# A Minibinder for a Phosphotransferase IIB Component

A tyrosine projecting from a helix is the most distinctive residue of this site on the lichenan-specific phosphotransferase enzyme IIB component from Gammaproteobacteria. It offers a partner both an aromatic face and a hydroxyl group, on a surface that also includes several methionines and short loops.

Target sequence: MTTKIFLCCAAGMSTSMVVNNMLKAAEERKVDVEIKAYSISEFEDVVNQYDICLVAPQVSYKFNDFNKRCEEEGKKCAKINMMLYGTLNGDEILTQALALKSS

Starting minibinder, 78 residues: GLTVDPAGLVYSDEDQREFMRKMQAIDAEMNRVAALLDDPDLSELGRAEVHAELRRLERNFDRTVRDFKAIGARRAAQ

The binder met the target with two helices and two strands, covering a surface from the tyrosine, Tyr61, to the segment between Met82 and Leu88. Every structure and binding outcome described here was computed by a structure prediction model, and none was measured. Each trial was compared with the baseline, meaning the best design up to that point.

## Trial 1: D5M and F19D

The substitutions D5M and F19D gave a poorer predicted binder, which could not be placed reliably on the target. Binder Asp5, on the first strand, had rested against target Thr87, while Phe19, on the first helix, covered target Met83 and Gly86. A carboxylate probably suited that nonpolar patch badly, although the two changes were not separated.

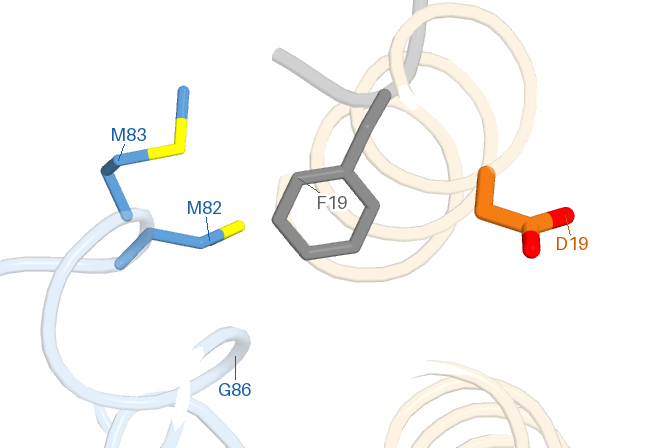
F19D is shown near target Met82, Met83 and Gly86, with the old side chain in gray, the new one in orange and the target residues in blue. In every panel, a dashed line is a polar contact in that particular model; some don't hold up in repeat predictions, and the text doesn't count them.

## Trial 2: M23R and D27E

With M23R and D27E in the first helix, the design was predicted to bind worse. Binder Met23 had only grazed target Met82, whereas Asp27 lay against it and hydrogen-bonded to target Ser60. The variant's position was uncertain. A longer acid may have overshot the serine, or arginine may have been unwelcome beside the methionine.

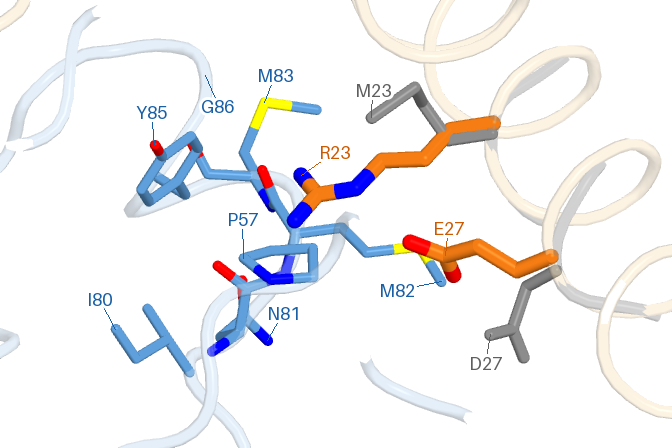
M23R and D27E are laid onto the baseline pose near target Pro57, Met82 and Tyr85.

## Trial 3: Q16L and M20W

Q16L and M20W together made the modelled interface deteriorate, leaving no dependable arrangement. On the binder's first helix, Gln16 had contacted target Met83, and Met20 had contacted both Met82 and Met83. Both replacements were hydrophobic, so shape may have been the obstacle: a rigid indole cannot adapt to its neighbours as methionine can.

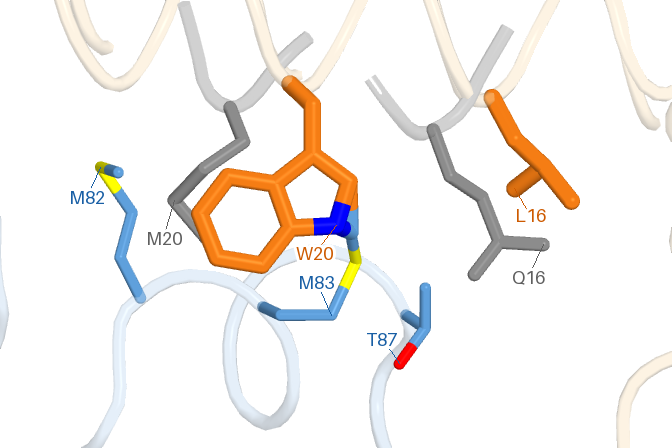
Q16L and M20W appear with target Met82, Met83 and Thr87.

## Trial 4: L54E

L54E alone produced a poorer predicted binder. Leu54, on the binder's second helix, had leaned against target Tyr61, and with glutamate there the complex was no longer well defined. The likely cost was the exchange of a nonpolar partner for the ring for a charged group that prefers water.

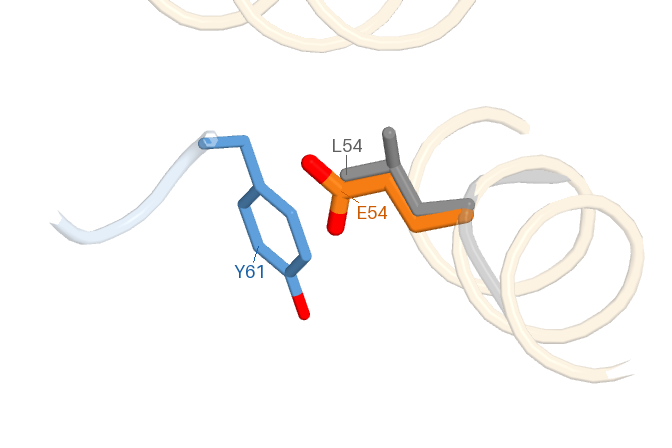
L54E is superimposed on the baseline pose beside target Tyr61.

## Trial 5: A34V and E58K

After A34V and E58K, the modelled interface deteriorated and the binder's placement became doubtful. Binder Ala34 and Glu58 had touched target Tyr61 from different helices, the glutamate also hydrogen-bonding to it. Lysine's charged amine cannot accept a hydrogen bond, and valine needs more room than alanine, so either could have disturbed the fit.

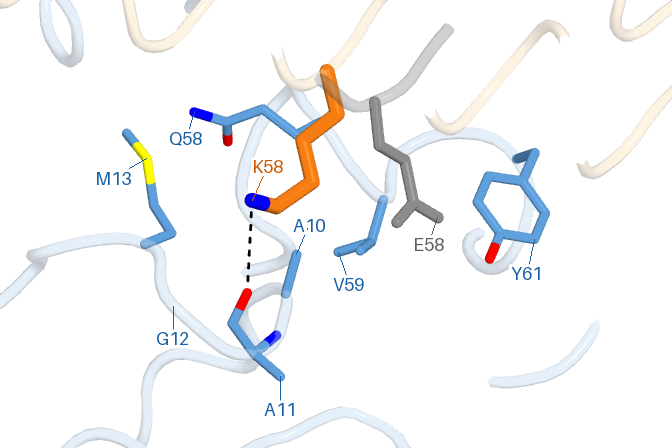
E58K is drawn among target residues including Ala10, Gln58, Val59 and Tyr61.

## Trial 6: A7I and M30R

The variant carrying A7I and M30R was predicted to bind worse, so the starting design remained the baseline. Binder Ala7, in a loop, had brushed target Leu88, and Met30 had lain against target Gln58 and Tyr61. No trustworthy pose emerged. Burying arginine beside the tyrosine was a plausible penalty, though the loop substitution may have contributed.

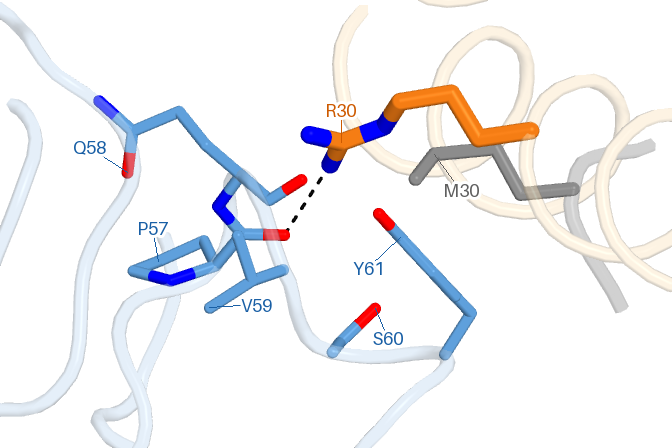
M30R is shown with the target stretch from Pro57 to Tyr61.

## Trial 7: F61V and D62E

With F61V and D62E, neighbours on the second helix, the modelled interface improved greatly, and both entered the baseline. Binder Asp62 had hydrogen-bonded to target Gln58. Glu62 kept that partner and also bonded to the target's Ser14 side chain and the backbone of Met13 and Ser14. The extra methylene apparently brought the carboxylate to the start of a helix, where free backbone NH groups commonly receive anions.

Binder Val61 preserved the phenylalanine's contacts with target Pro57 and Gln58. Meanwhile binder Met23 settled against target Pro57 and Met82, and binder Glu58 reached target Val59. The smaller side chain may have allowed closer seating, but the gain belonged to the pair.

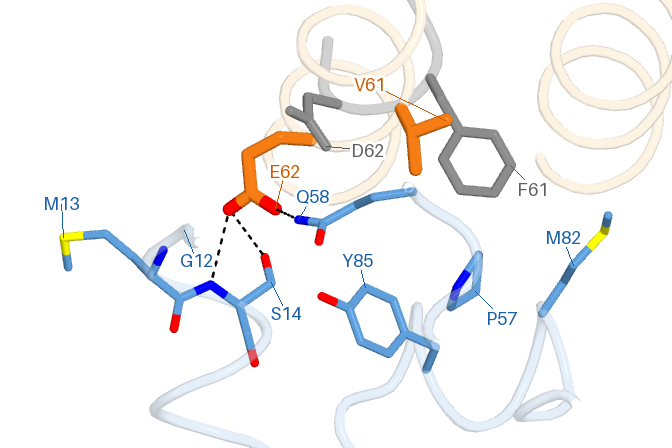
F61V and D62E appear with target residues including Met13, Ser14, Pro57 and Gln58.

## Trial 8: F68Q

F68Q yielded a far poorer predicted binder, with no convincing placement. From the binder's second helix, Phe68 had spanned target Met83, Gly86 and Thr87. Glycine leaves the backbone open to a broad, flat ring, and the narrower, polar glutamine presumably could not cover it in the same way.

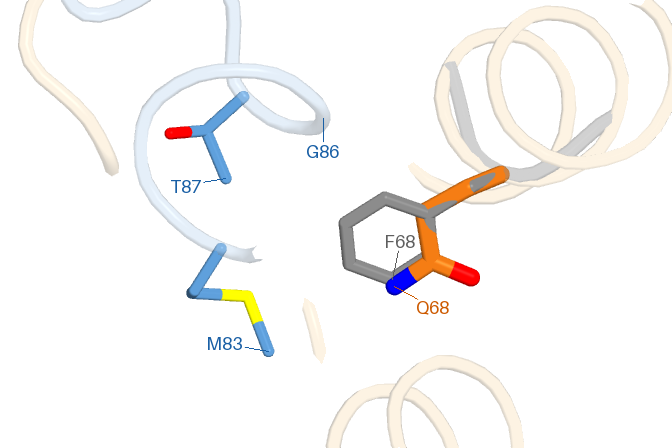
F68Q is overlaid on the baseline pose beside target Met83, Gly86 and Thr87.

## Trial 9: Y11Q and L54E

When Y11Q was combined with L54E, the design was predicted to bind far worse, and its pose was unresolved. Binder Tyr11, on the second strand, had only skimmed target Gly86 and Thr87, while Leu54 contacted target Tyr61. L54E had already been unfavorable alone, making it the likelier cause without clearing Y11Q.

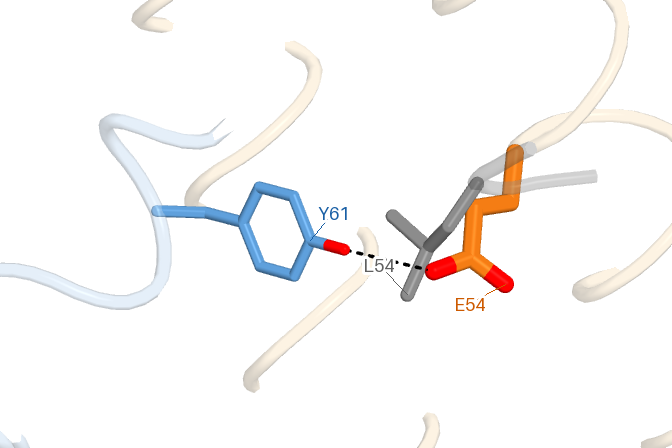
L54E is shown next to target Tyr61.

## Trial 10: V61F and K69I

V61F and K69I caused the modelled interface to deteriorate. Both positions kept their partners, binder Phe61 touching target Pro57 and Gln58, and Ile69 touching target Leu88. However, binder Met23 lost target Pro57 and Met82, and binder Glu58 lost target Val59. These same contacts had appeared when valine came in, which suggested that the bulky ring hindered packing nearby.

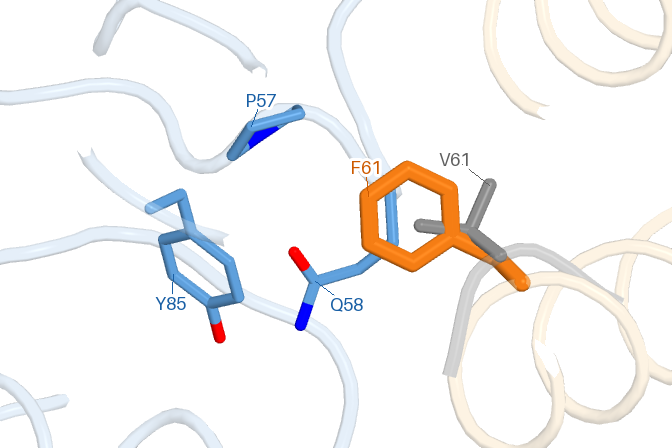
V61F is drawn with target Pro57, Gln58 and Tyr85.

## Trial 11: Q16M and E62S

Q16M with E62S made a much poorer predicted binder that lacked a reliable orientation. Binder Gln16 had touched target Met83, and Glu62 had hydrogen-bonded to target Met13, Ser14 and Gln58. Short, uncharged serine was unlikely to sustain that network, although the effect of Q16M was not isolated.

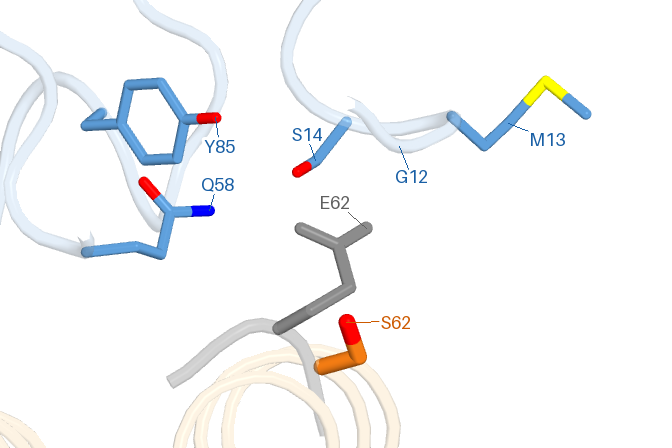
E62S appears near target Gly12, Met13, Ser14, Gln58 and Tyr85.

## Trial 12: D5F

The single substitution D5F gave a far better predicted binder and was carried forward. In the baseline, binder Asp5 had made only glancing contact with target Thr87. Phe5 rested against that threonine, and binder Leu9, on the second strand, gained contacts with target Thr87 and Leu88. The ring probably supplied a broad nonpolar surface that helped seat both strands.

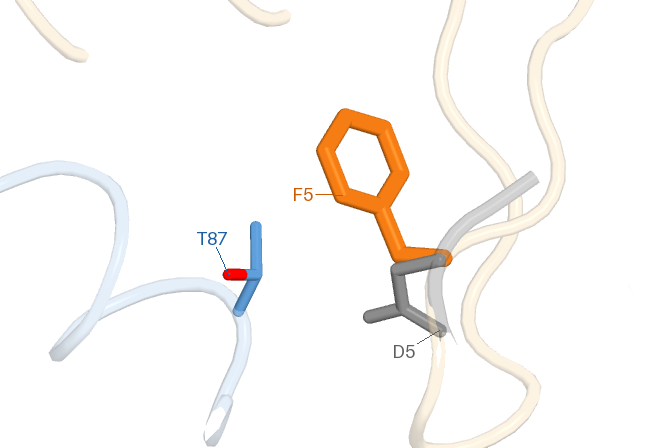
D5F is shown beside target Thr87.

## Trial 13: E58D

With E58D, the modelled interface deteriorated sharply. Binder Glu58 had contacted target Ala10 and Tyr61 and hydrogen-bonded to the tyrosine. Asp58 touched target Gln58 instead, and binder Leu9 lost target Leu88. Since the charge was unchanged, the result pointed to reach: aspartate seemed too short to engage the tyrosine.

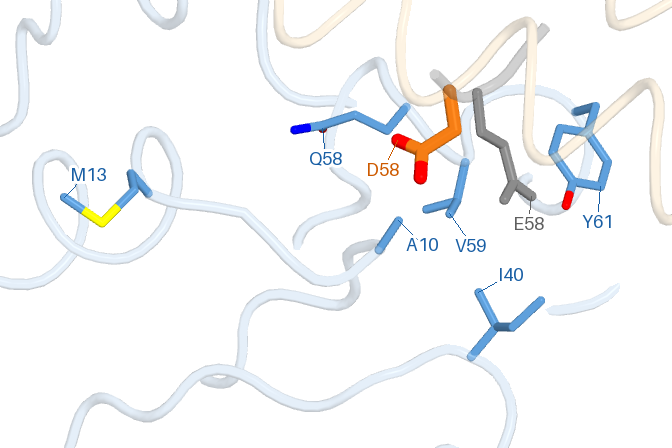
E58D is drawn among target residues including Ala10, Gln58, Val59 and Tyr61.

## Trial 14: I26G and K69I

The design with I26G and K69I was predicted to bind better and became the baseline. Binder position 26, in the first helix, had no persistent target contact before or after. Binder Lys69 had touched target Met17 and Leu88, and Ile69 retained only the leucine. Elsewhere, binder Pro6, Asn31 and Glu62 gained contacts with target Asn89, Tyr61 and Gly12, respectively, while binder Val61 lost target Pro57.

These scattered changes suggested a small repositioning, but did not clearly explain the gain. K69I had also been part of a poorer variant in trial 10, and neither substitution could be credited alone.

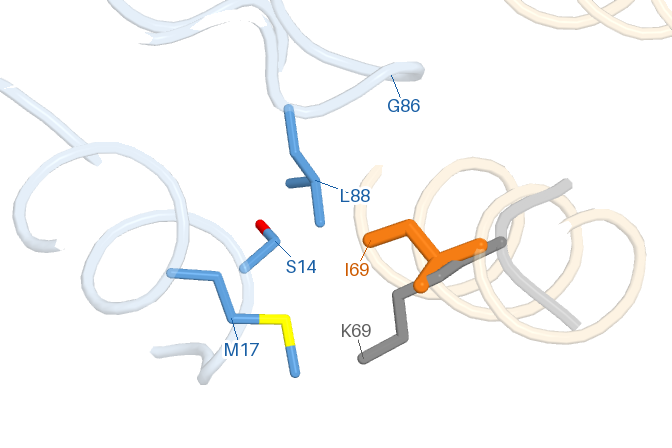
K69I appears with target Ser14, Met17, Gly86 and Leu88.

## Trial 15: F5I and F19Y

F5I and F19Y resulted in a poorer predicted binder. Binder Ile5 still touched target Thr87. Binder Tyr19 kept target Met83 and Gly86, added Met82, and hydrogen-bonded to the backbone of Met82 and Gly86. Binder Ile69 gained target Met17, while Pro6 lost target Asn89. The new bonds may not have repaid the cost of removing water from the hydroxyl, or isoleucine may have replaced the ring inadequately.

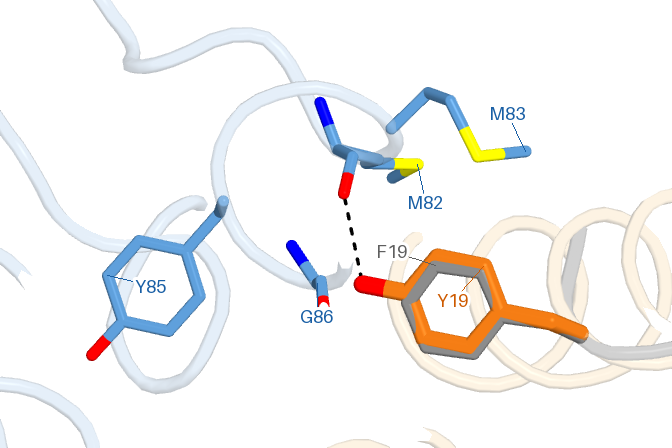
F19Y is shown with target Met82, Met83, Tyr85 and Gly86.

## Trial 16: M30F and E58D

Pairing M30F with E58D gave a design predicted to bind far worse. Binder Phe30 retained the methionine's contacts with target Gln58 and Tyr61. Binder Asp58 kept target Ala10 but lost Val59 and Tyr61, including the hydrogen bond. The tyrosine also lost its contact with binder Asn31 and its hydrogen bond with binder Arg55. As in trial 13, the shortened acid was a likely cause.

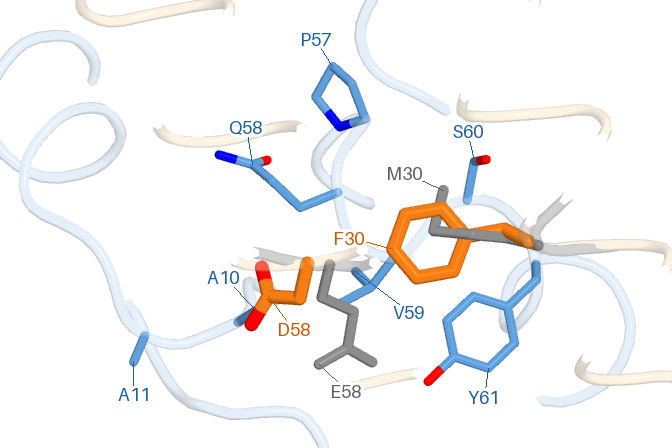
M30F and E58D are drawn with target Ala10, Ala11 and the stretch from Pro57 to Tyr61.

## Trial 17: M30V and I69A

Following M30V and I69A, the modelled interface deteriorated. Binder Val30 reached target Tyr61 but no longer Gln58, and Ala69 scarcely met target Leu88. Binder Glu58 picked up a contact with target Gln58. Both substitutions removed nonpolar bulk, and either may have left the packing too loose.

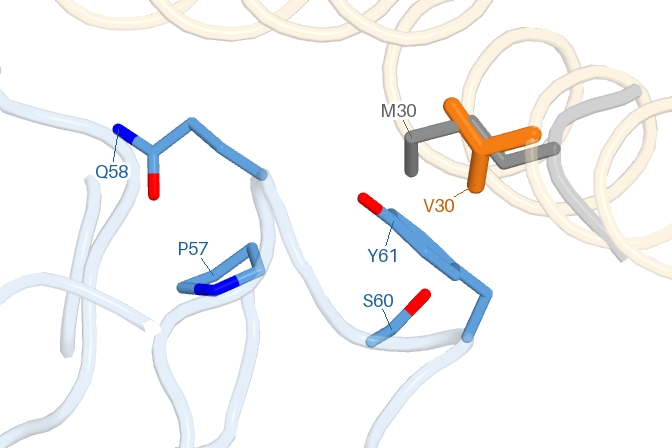
M30V appears beside target Pro57, Gln58, Ser60 and Tyr61.

## Trial 18: R55A and R66L

R55A and R66L, both on the second helix, left predicted binding essentially unchanged and were not adopted. Binder Ala55 gave up the arginine's hydrogen bond to target Tyr61, while Leu66 kept target Met13 and added Ser14. A loss and a gain may have cancelled, or neither position may have mattered much.

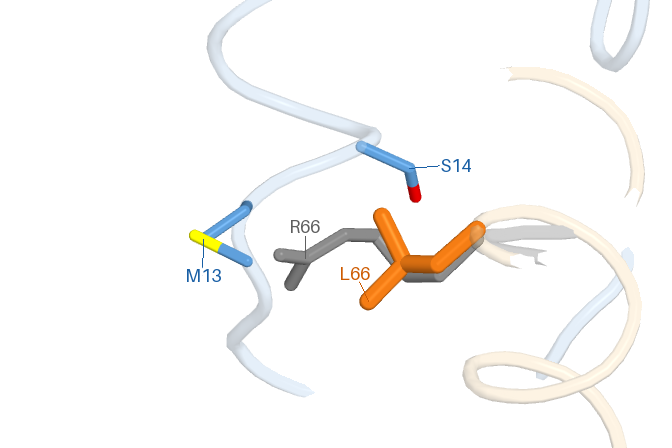
R66L is shown near target Met13 and Ser14.

## The resulting design

The best design was that of trial 14. It differed from the start by D5F, I26G, F61V, D62E and K69I, and it was a far better predicted binder, with a confidently modelled interface.

Final sequence: GLTVFPAGLVYSDEDQREFMRKMQAGDAEMNRVAALLDDPDLSELGRAEVHAELRRLERNVERTVRDFIAIGARRAAQ

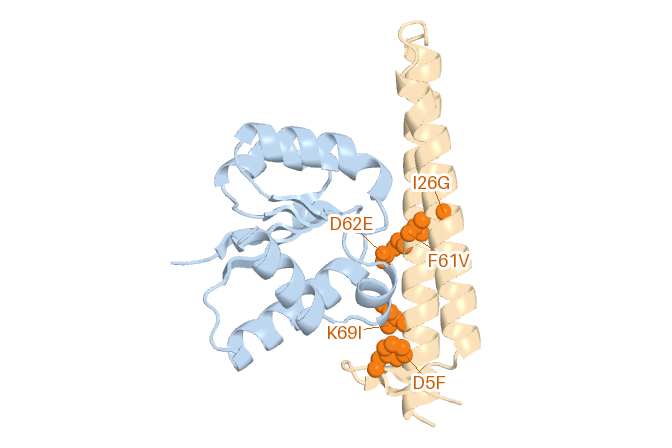
The whole final complex is shown with the target in pale blue, the binder in pale orange and the side chains that differ from the start as orange spheres.

## What the target wants from a binder

The predictions favored long acidic side chains at binder positions 58 and 62. Glu58 reached target Tyr61, and Glu62 linked target Gln58 to the helix beginning at Met13 and Ser14. Around the tyrosine, the favored design placed nonpolar binder Met30, Ala34 and Leu54, with compact Val61 beside target Gln58.

Along the target segment from Met82 to Leu88, the predictions favored hydrophobic cover: phenylalanine at binder positions 5, 19 and 68, flexible methionine at 20 and 23, and aliphatic side chains at 9 and 69. The evidence was most direct for Phe5, Leu54, Glu58 and Phe68, whose positions were each varied alone. The other preferences rested on paired substitutions or on modelled contacts.

The predictions argued against charged or polar groups at the nonpolar contacts, shorter side chains in place of the glutamates, and probably a bulky ring at binder position 61. Extra hydrogen bonds did not guarantee a better predicted binder, and even a side chain of unchanged charge appeared to need enough length to reach its partner.